A glutamate on one helix of the target sits where the two chains of this antibody meet, with a heavy-chain lysine pairing with its charge and light-chain aromatic rings resting against it. The target is a dinitrogenase iron-molybdenum cofactor biosynthesis domain-containing protein from Thermoanaerobacterium thermosaccharolyticum, and the binder is an Fv. Every structure and binding effect here is computed, not measured.

Target sequence: MSIRVAVASSDGKFINSHFGRTKSFLIFDVENKKYKFIEKRENNPACYFGEHTYEGMEKSIELISDCNAIIASRIGIGAATLLIKNGIHPYEVVGFINDVLDQFASKIDEKAII

Starting binder: VH: EVQLVESGGGLVQPGKSLKLSCEASGFTFSNSKMHWVRQAPGRGLESVAYIDFDGSSKKYADAVKGRFTVSRDNAKNLLFLQMNILKSEDTAMYYCARKHRGYLYWGQGTMVTVSS VL: DIQMTQSPSSLPASLGDRVTINCQASQDIRKFLNWYQQKPGKAPKLLIYYADRLGDGVPSRFSGSGSGRDSSFTISSLESEDIGSYYCQQYLESLRTFGPGTKLEIK

Here is the predicted structure of the unmutated complex.
């Protein structure tokens, strides 16, 4: 069984992007304590140019609606609420993508035992 | 198991009103965006209405704006469509649909026939 | 509204055939596109979401591709249970729109 994870990153190496301002999501599949890159998805940020819209946030969430989780450096309370309602678990983490995904993949496997 | 059961359809004269209901079970209704979609006999699918989690955002097809109102009761797991000033072109099977992962999960529909 | 078209409108085919249905949008919808199957007298059923992802429990003979304005849906080897109508649906906007449908019949 695999899960799909979206990662908010601007450089493809480090997670330092706010969910509401990210210009792209990197998509990974996580299975058997390993992860595999799937694709990059370009995003029109909900907060671009300092503007916030519910419709813009909704479009960003729809872009990753096939994902089980989203990892970003910051996720506002409103965005987190909408993500959870859409079945997408929000995680706030800063770090290198490889390190974060290694930890994430290990943690998810442990939860499957309980 | 996810279930959506529509009711309230029937034969009605032009200009009259009808209220459709959809009873939801098997999922957290208050966490789901909901849709009404219709299909005239022998025709394709047409979106009618959209409503977000708590009813604060609603959208309607141009053909029904000002005549139809979508609403929900999250405590009772009910979705509604109030149809006023019905026209013959509103004759269709009406489906209740739940948004899930970017796509719709559909009920079985309730038939509305608008005829003199 | 985003207008959707489909071709062909009617598609007679033989068992085992490779079947392709095309869908076009009036504007760029990226990959915000689903494919539904509807059998006579039944509600639509999801087959493909996000242009190319299989729905849960959907056989692997079904596939989708495309982005932007042009998308396609393929059945690699037609089976008798595949009779029905097929609809694409854009979901770039909250109020979704559907293609006019393709009626698939087995000869």
């Amino acid at each position: 069984m695999s899960i799909r994870v979206a990662v908010a990153s601007s450089d493809g190496k480090f997670i330092n992007s706010h969910f509401g301002r990210t210009k792209s999501f990197l998509i990974f599949d996580v299975e058997n304590k390993k992860y595999k890159f799937i694709e990059k998805r370009e995003n029109n940020p909900a907060c671009y140019f300092g503007e916030h819209t519910y419709e813009g946030m909704e479009k960003s969430i729809e872009l990753i609606s096939d994902c089980n989780a989203i990892i970003a450096s910051r996720i506002g309370i409103g965005a987190a609420t909408l993500l959870i309602k859409n079945g997408i678990h929000p995680y706030e983490v800063v770090g290198f993508i490889n390190d974060v995904l290694d930890q994430f993949a290990s943690k998810i496997d442990e939860k499957a035992i309980i | 198991e996810v279930q959506l059961v529509e009711s309230g359809g029937g034969l009605v004269q032009p200009g009259k009103s009808l209220k459709l209901s959809c009873e939801a079970s098997g999922f957290t209704f208050s966490n789901s965006k909901m849709h009404w979609v219709r299909q005239a006999p022998g025709r394709g699918l047409e979106s009618v209405a959209y409503i977000d989690f708590d009813g604060s955002s609603k959208k309607y097809a141009d053909a029904v704006k000002g005549r139809f109102t979508v609403s929900r009761d999250n405590a009772k797991n009910l979705l509604f469509l109030q149809m006023n000033i019905l026209k013959s072109e509103d004759t269709a099977m009406y489906y209740c649909a739940r948004k899930h992962r970017g796509y719709l999960y559909w009920g079985q529909g309730t038939m509305v026939t608008v005829s003199s | 509204d985003i207008q959707m078209t489909q071709s062909p409108s009617s598609l007679p085919a033989s068992l085992g055939d490779r079947v392709t249905i095309n869908c076009q949008a009036s504007q760029d919808i990226r990959k915000f596109l689903n494919w539904y199957q509807q059998k006579p007298g039944k509600a639509p059923k999801l087959l493909i979401y996000y242009a190319d992802r299989l729905g849960d429990g959907v056989p692997s003979r079904f596939s989708g591709s495309g982005s932007g304005r042009d998308s396609s849906f393929t059945i690699s080897s037609l089976e008798s249970e595949d009779i029905g109508s097929y609809y694409c649906q854009q979901y770039l906007e909250s109020l979704r729109t559907f293609g006019p449908g393709t009626k698939l019949e087995i000869k």

HC and LC mark the binder's heavy and light chains, each numbered sequentially. Residues without either label belong to the target.

That glutamate is E62, met by HC K99, LC F32 and LC Y91. To one side, HC K33 forms a salt bridge with E58, while HC N31 and HC F53 lean on K85. To the other, the light chain faces strands carrying R4, E39 and R41. This design is our current lead, and each mutant is built on and compared with whichever design holds that place.

We begin with HC F53V and LC Y49L, replacing a CDR-H2 ring on K85 and a framework ring on D66. When both are applied, predicted binding should weaken sharply. The complex has no reliable arrangement, perhaps because smaller aliphatic side chains cannot cover the same surface.

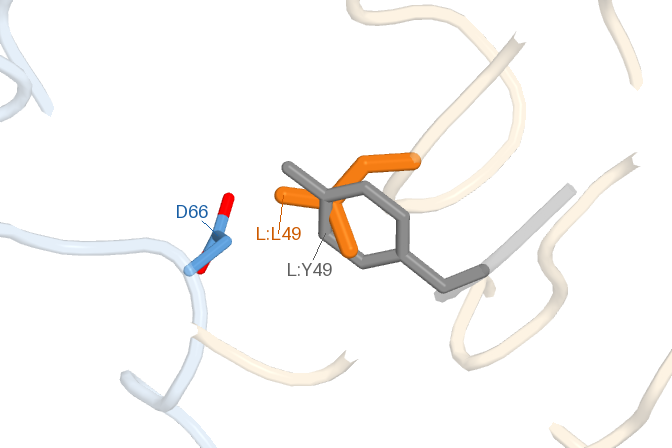
LC Y49L beside target D66, with the old side chain in gray, the new one in orange and target residues in blue. Throughout, dashed lines are the polar contacts of just the one model drawn; only those that persist from model to model count as bonds in the text.

LC Y50Q and LC R53K both lie in CDR-L2, where the tyrosine rests on R41 and the arginine sits near the like-charged R4. Once this mutant is considered, binding is expected to increase greatly. LC Q50 hydrogen-bonds to the L63 backbone, and LC K53 takes over from LC K31 in a salt bridge with E39, though it is close to R41. Escaping R4 and finding an acid may both help. The pair enters the current lead.

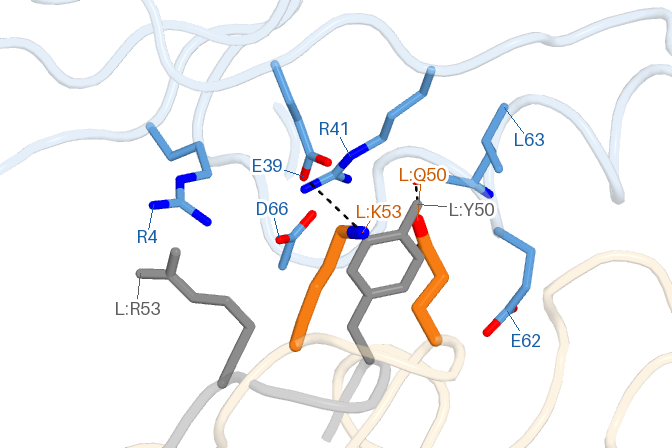
LC R53K and LC Y50Q with target R4, E39, R41, E62, L63 and D66.

HC S30F replaces a serine that grazes K85, and LC F32Y alters the ring lying across K59, E62 and L63. Computationally, this mutant binds far less well, with no dependable placement on the target. Either the extra bulk or the added hydroxyl could be hard to accommodate.

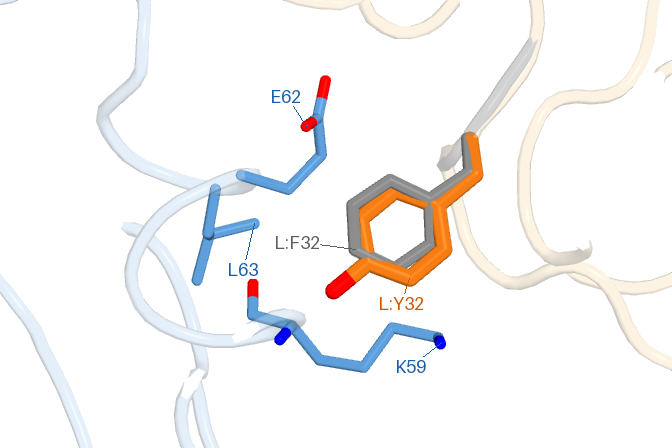
LC F32Y laid onto the earlier design's pose, with target K59, E62 and L63.

Next come HC G102S, at a CDR-H3 glycine just reaching E62 and S65, and LC Q50E, at the glutamine bonded to the L63 backbone. With these applied, modelled binding drops steeply, and the arrangement is again uncertain. Glutamate lacks glutamine's hydrogen-bond donor and brings negative charge near E62, which could explain it.

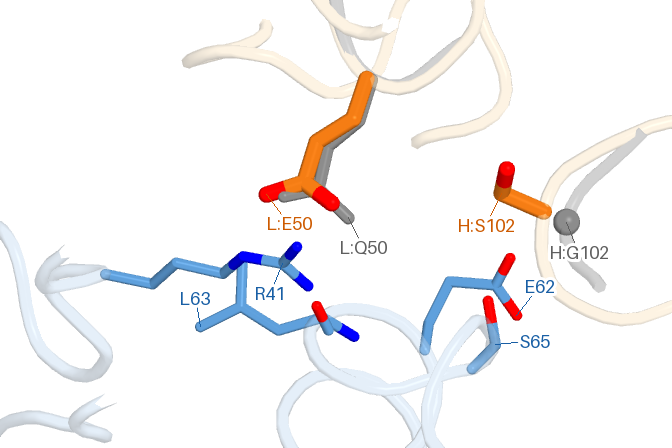
LC Q50E and HC G102S laid onto the earlier design's pose, with target R41, E62, L63 and S65.

HC R101K and HC G102K change that same glycine and its neighbor, an arginine lying against S65 and D66. For this mutant, binding is expected to increase. HC K101 hydrogen-bonds to the backbones of C67 and G87, while HC K102 only brushes S65 and D66. Lysine's amino group plausibly suits the exposed carbonyls of these loops. Both replacements join the current lead.

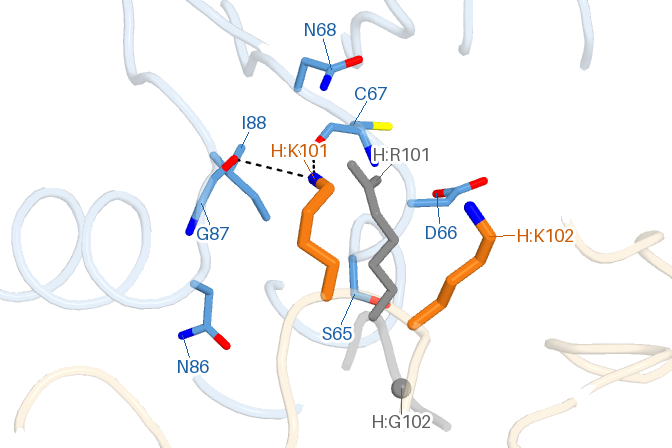
HC R101K and HC G102K with target S65, D66, C67, N68, N86, G87 and I88.

LC R30L replaces a CDR-L1 arginine that skims E42 and nearby residues, while LC Q50R removes the glutamine touching R41 and the L63 backbone. Computationally, this pair binds much less favorably than the current lead. LC L30 reaches Y48, but LC R50 gives up the backbone bond and puts positive charge against R41, a likely penalty.

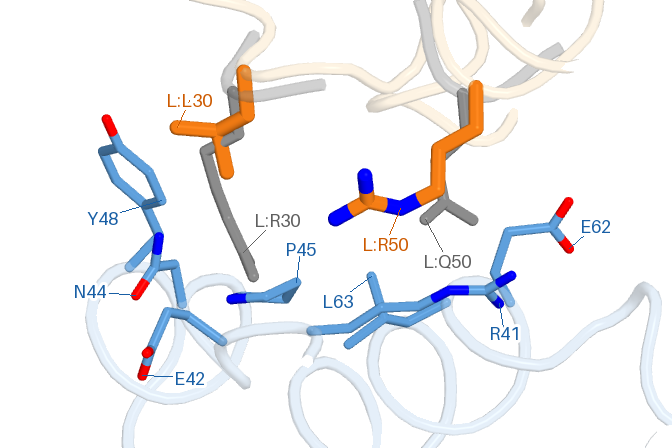
LC R30L and LC Q50R with target R41, E42, Y48, E62 and L63.

LC Q50R now comes with HC F53M, at a ring that currently covers both L82 and K85. When they are applied, predicted binding weakens. HC M53 keeps only K85. LC R50 finds a salt bridge with E39 but still crowds R41, so the new pairing may not repay the repulsion and lost packing.

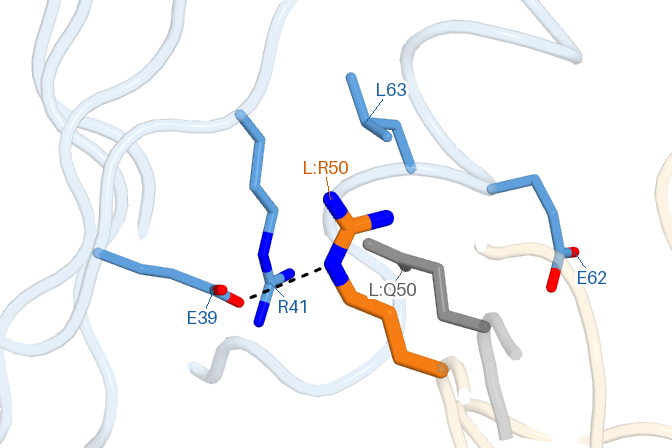
LC Q50R with target E39, R41, E62 and L63.

HC D52E lengthens a CDR-H2 aspartate at the edge of Y54, and LC L92M replaces a CDR-L3 leucine on K59. Binding is expected to stay about level, and the current lead stands. HC E52 hydrogen-bonds to Y54 but approaches the like-charged E58, effects that may cancel. LC M92 stays on K59 and adds a hydrogen bond through its own backbone.

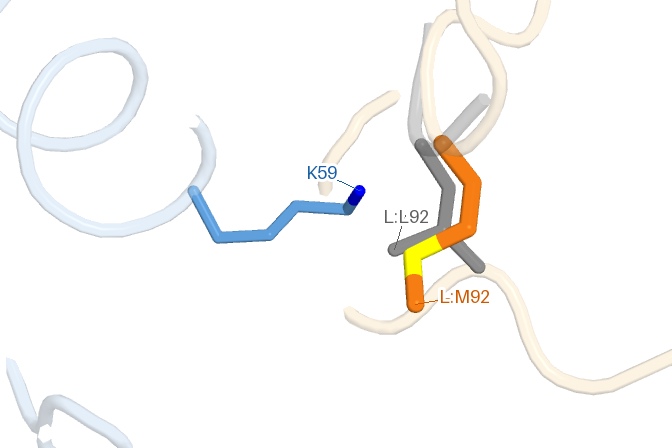
LC L92M with target K59.

HC F53H changes the ring over L82 and K85, while LC Q50Y restores tyrosine beside R41 and L63. In the calculation, this mutant binds far less well. HC H53 hydrogen-bonds to K85 but leaves L82. LC Y50 loses the backbone bond, and LC K53 slips off R41, suggesting that the ring competes for room.

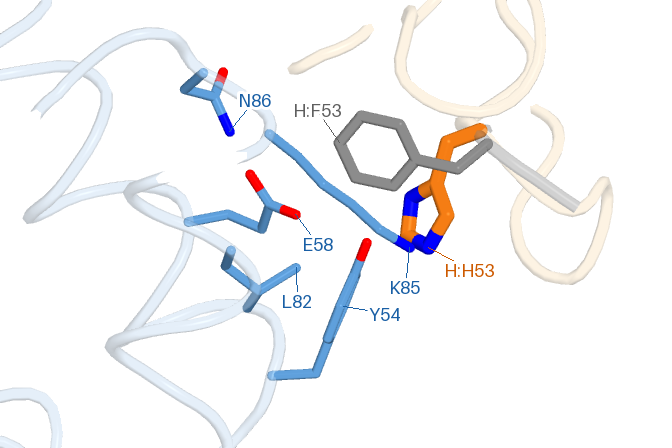
HC F53H with target Y54, E58, L82, K85 and N86.

HC D52F and HC H100N replace residues with only glancing contacts, the first with Y54 and the second with K85, N86 and G87. With both applied, predicted binding weakens greatly. No trustworthy complex emerges, and such faint original contacts do not explain why.

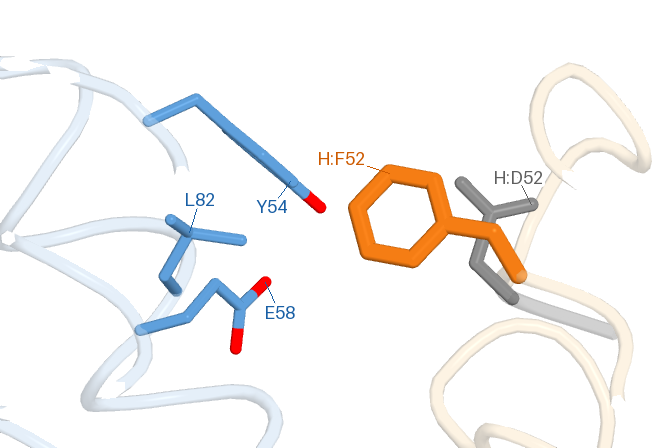
HC D52F laid onto the earlier design's pose, with target Y54, E58 and L82.

HC F53W enlarges the ring on L82 and K85, accompanied by LC L92M at the leucine on K59. Expected binding stays roughly level, so neither is kept. Tryptophan preserves both of phenylalanine's partners, and LC M92 behaves as before. A large hydrophobic ring seems sufficient here, with no evident reward for extra size.

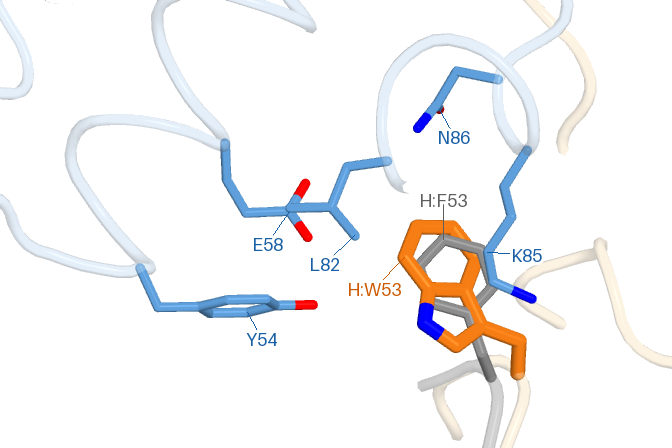
HC F53W with target Y54, E58, L82, K85 and N86.

HC S30A trims the serine near K85, and LC K53S shortens the lysine that pairs with E39 and lies along R41. Computationally, this mutant binds less favorably. HC A30 makes no lasting contact, and LC S53 scarcely reaches E39. The salt bridge was probably worth more than the relief from R41's charge.

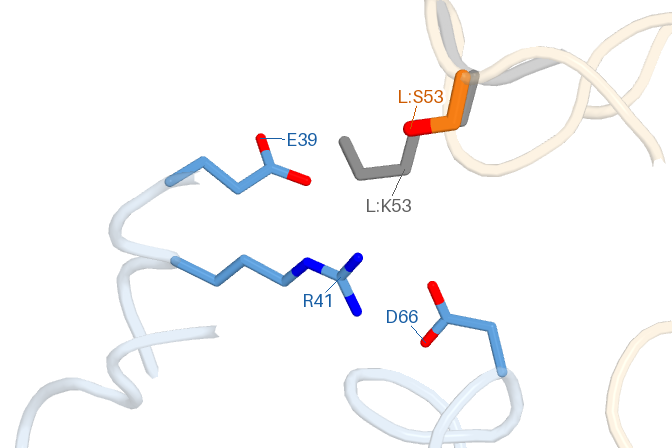
LC K53S with target E39, R41 and D66.

HC H100S replaces the histidine near N86, while LC Y49H replaces the tyrosine that now both rests on D66 and hydrogen-bonds to it. When these are applied, modelled binding falls sharply and the binder has no convincing position. Histidine may be too short to stand in for tyrosine, though losing HC H100 could matter as much.

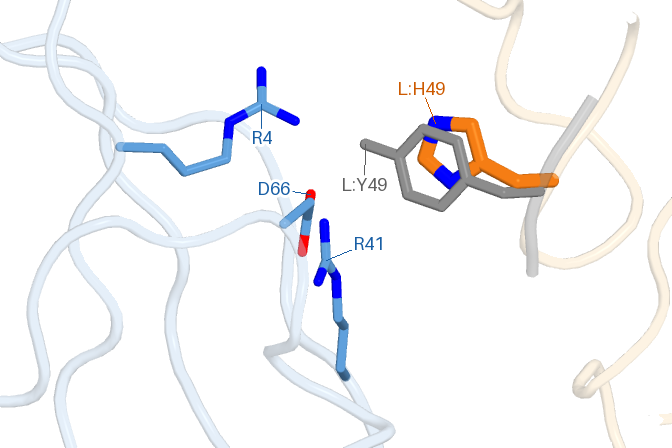
LC Y49H with target R4, R41 and D66.

LC K53S, at the lysine paired with E39, returns alongside HC N31S, at the CDR-H1 asparagine on K85. Binding is expected to decrease greatly. Both serines fall almost out of reach of their partners. The drop exceeds that of the earlier LC K53S mutant, hinting that HC N31 contributes too.

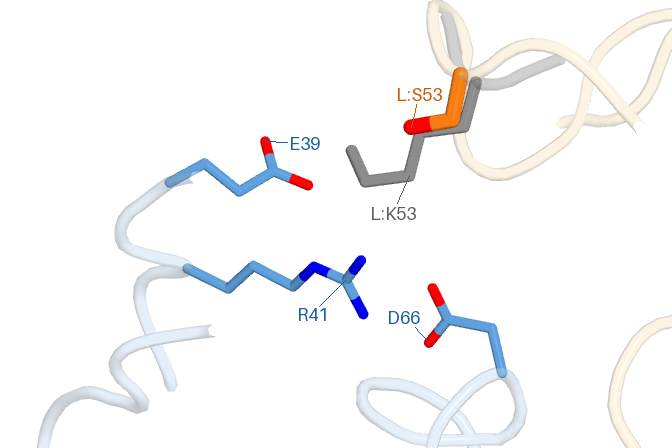
LC K53S with target E39, R41 and D66.

HC K101V removes the lysine bonded to the C67 and G87 backbones, and LC Q50L replaces the glutamine touching R41 and L63. Computationally, this pair binds less well than the current lead. LC L50 settles against L63, a reasonable hydrophobic match. Valine cannot make lysine's side-chain hydrogen bonds, so HC V101 is the likelier cost.

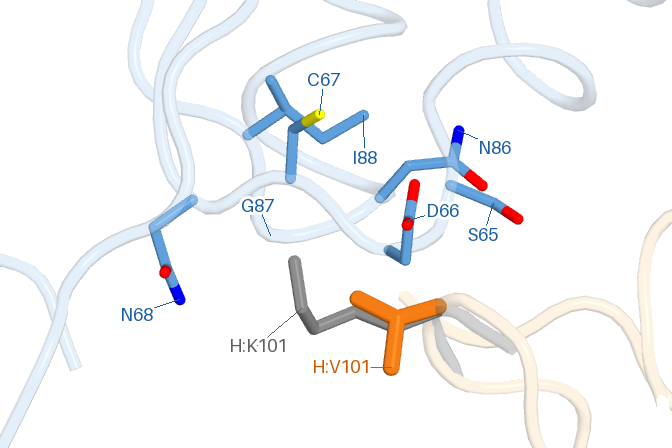
HC K101V with target S65, D66, C67, N68, N86, G87 and I88.

LC Q50L, at that same glutamine, is now paired with LC R30D, at the arginine loosely touching E42 and K59. When these are applied, predicted binding strengthens. LC L50 again meets L63, LC D30 rests on Y48, and CDR-H3 makes new contacts with N86 and D66. Removing positive charge near K59 may help, although neither replacement is tested alone. Both enter the current lead.

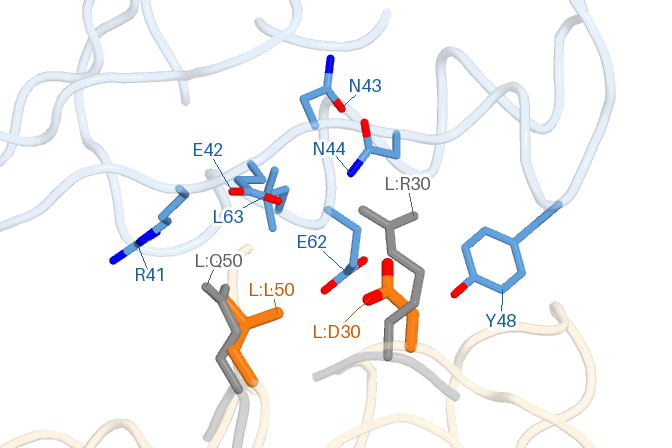
LC Q50L and LC R30D with target R41, E42, Y48, E62 and L63.

LC D28S replaces an aspartate hydrogen-bonded to Y48, and LC Y49T replaces the tyrosine on D66. Binding of this mutant is expected to decrease steeply. LC S28 keeps the hydrogen bond, though not the packing, whereas LC T49 loses steady contact altogether. CDR-H3 also sheds bonds to S65, C67 and N86, so the tyrosine may help seat that loop.

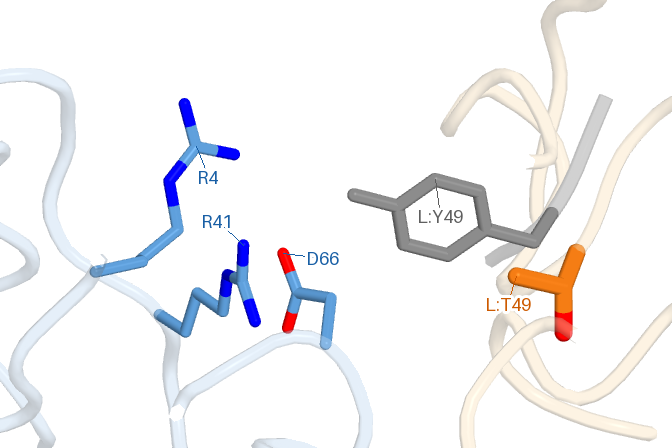
LC Y49T with target R4, R41 and D66.

HC N31S shortens the asparagine on K85, while LC L50Y puts a ring in place of the leucine on L63. Computationally, this mutant binds far less favorably. HC S31 still meets K85, and LC Y50 spans R41 and L63, but CDR-H3 loses contacts with S65 and N86. The bulkier ring may shift the binder's seating.

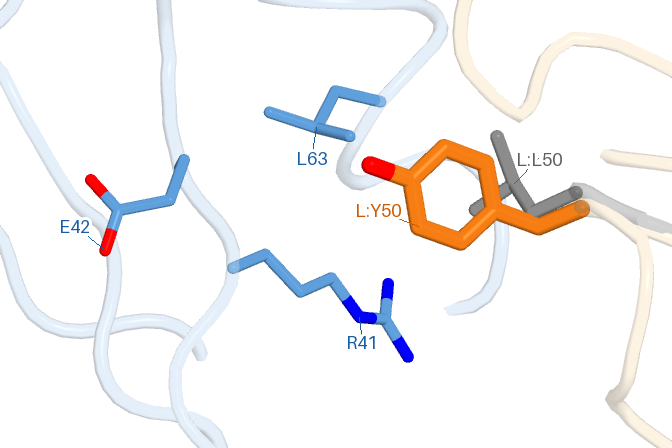
LC L50Y with target R41, E42 and L63.

The best design overall carries HC R101K, HC G102K, LC R30D, LC Y50L and LC R53K. Its interface is confidently modelled, and it is predicted to bind far better than the start.

Final binder: VH: EVQLVESGGGLVQPGKSLKLSCEASGFTFSNSKMHWVRQAPGRGLESVAYIDFDGSSKKYADAVKGRFTVSRDNAKNLLFLQMNILKSEDTAMYYCARKHKKYLYWGQGTMVTVSS VL: DIQMTQSPSSLPASLGDRVTINCQASQDIDKFLNWYQQKPGKAPKLLIYLADKLGDGVPSRFSGSGSGRDSSFTISSLESEDIGSYYCQQYLESLRTFGPGTKLEIK

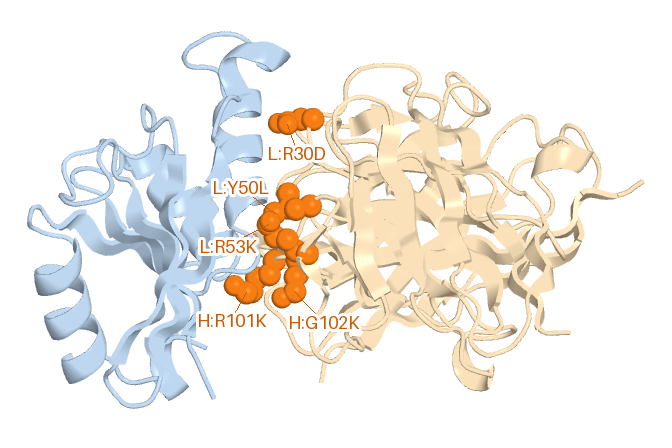
The whole final complex, with the target in pale blue, the binder in pale orange and side chains that differ from the start as orange spheres.

For this target, the predictions favor lysines that reach its acids and exposed backbone: LC K53 for E39 and HC K101 for C67, alongside the untested HC K33 and HC K99 for E58 and E62. They favor rings at LC Y49 over D66, LC F32 over the central helix, and HC 53 over L82 and K85, where phenylalanine or tryptophan serves. LC 50 does best with a medium-sized, uncharged side chain against L63, and the preferred design has aspartates at LC 28 and LC 30 beside Y48.

Since replacements always come in pairs, the warnings are inferences. The predictions argue against charge or tyrosine at LC 50, shortening LC Y49 or LC K53, and replacing HC N31 or HC H100. They also caution against chasing any one salt bridge: LC R96 repeatedly gains one with E62, always in mutants predicted to bind less well.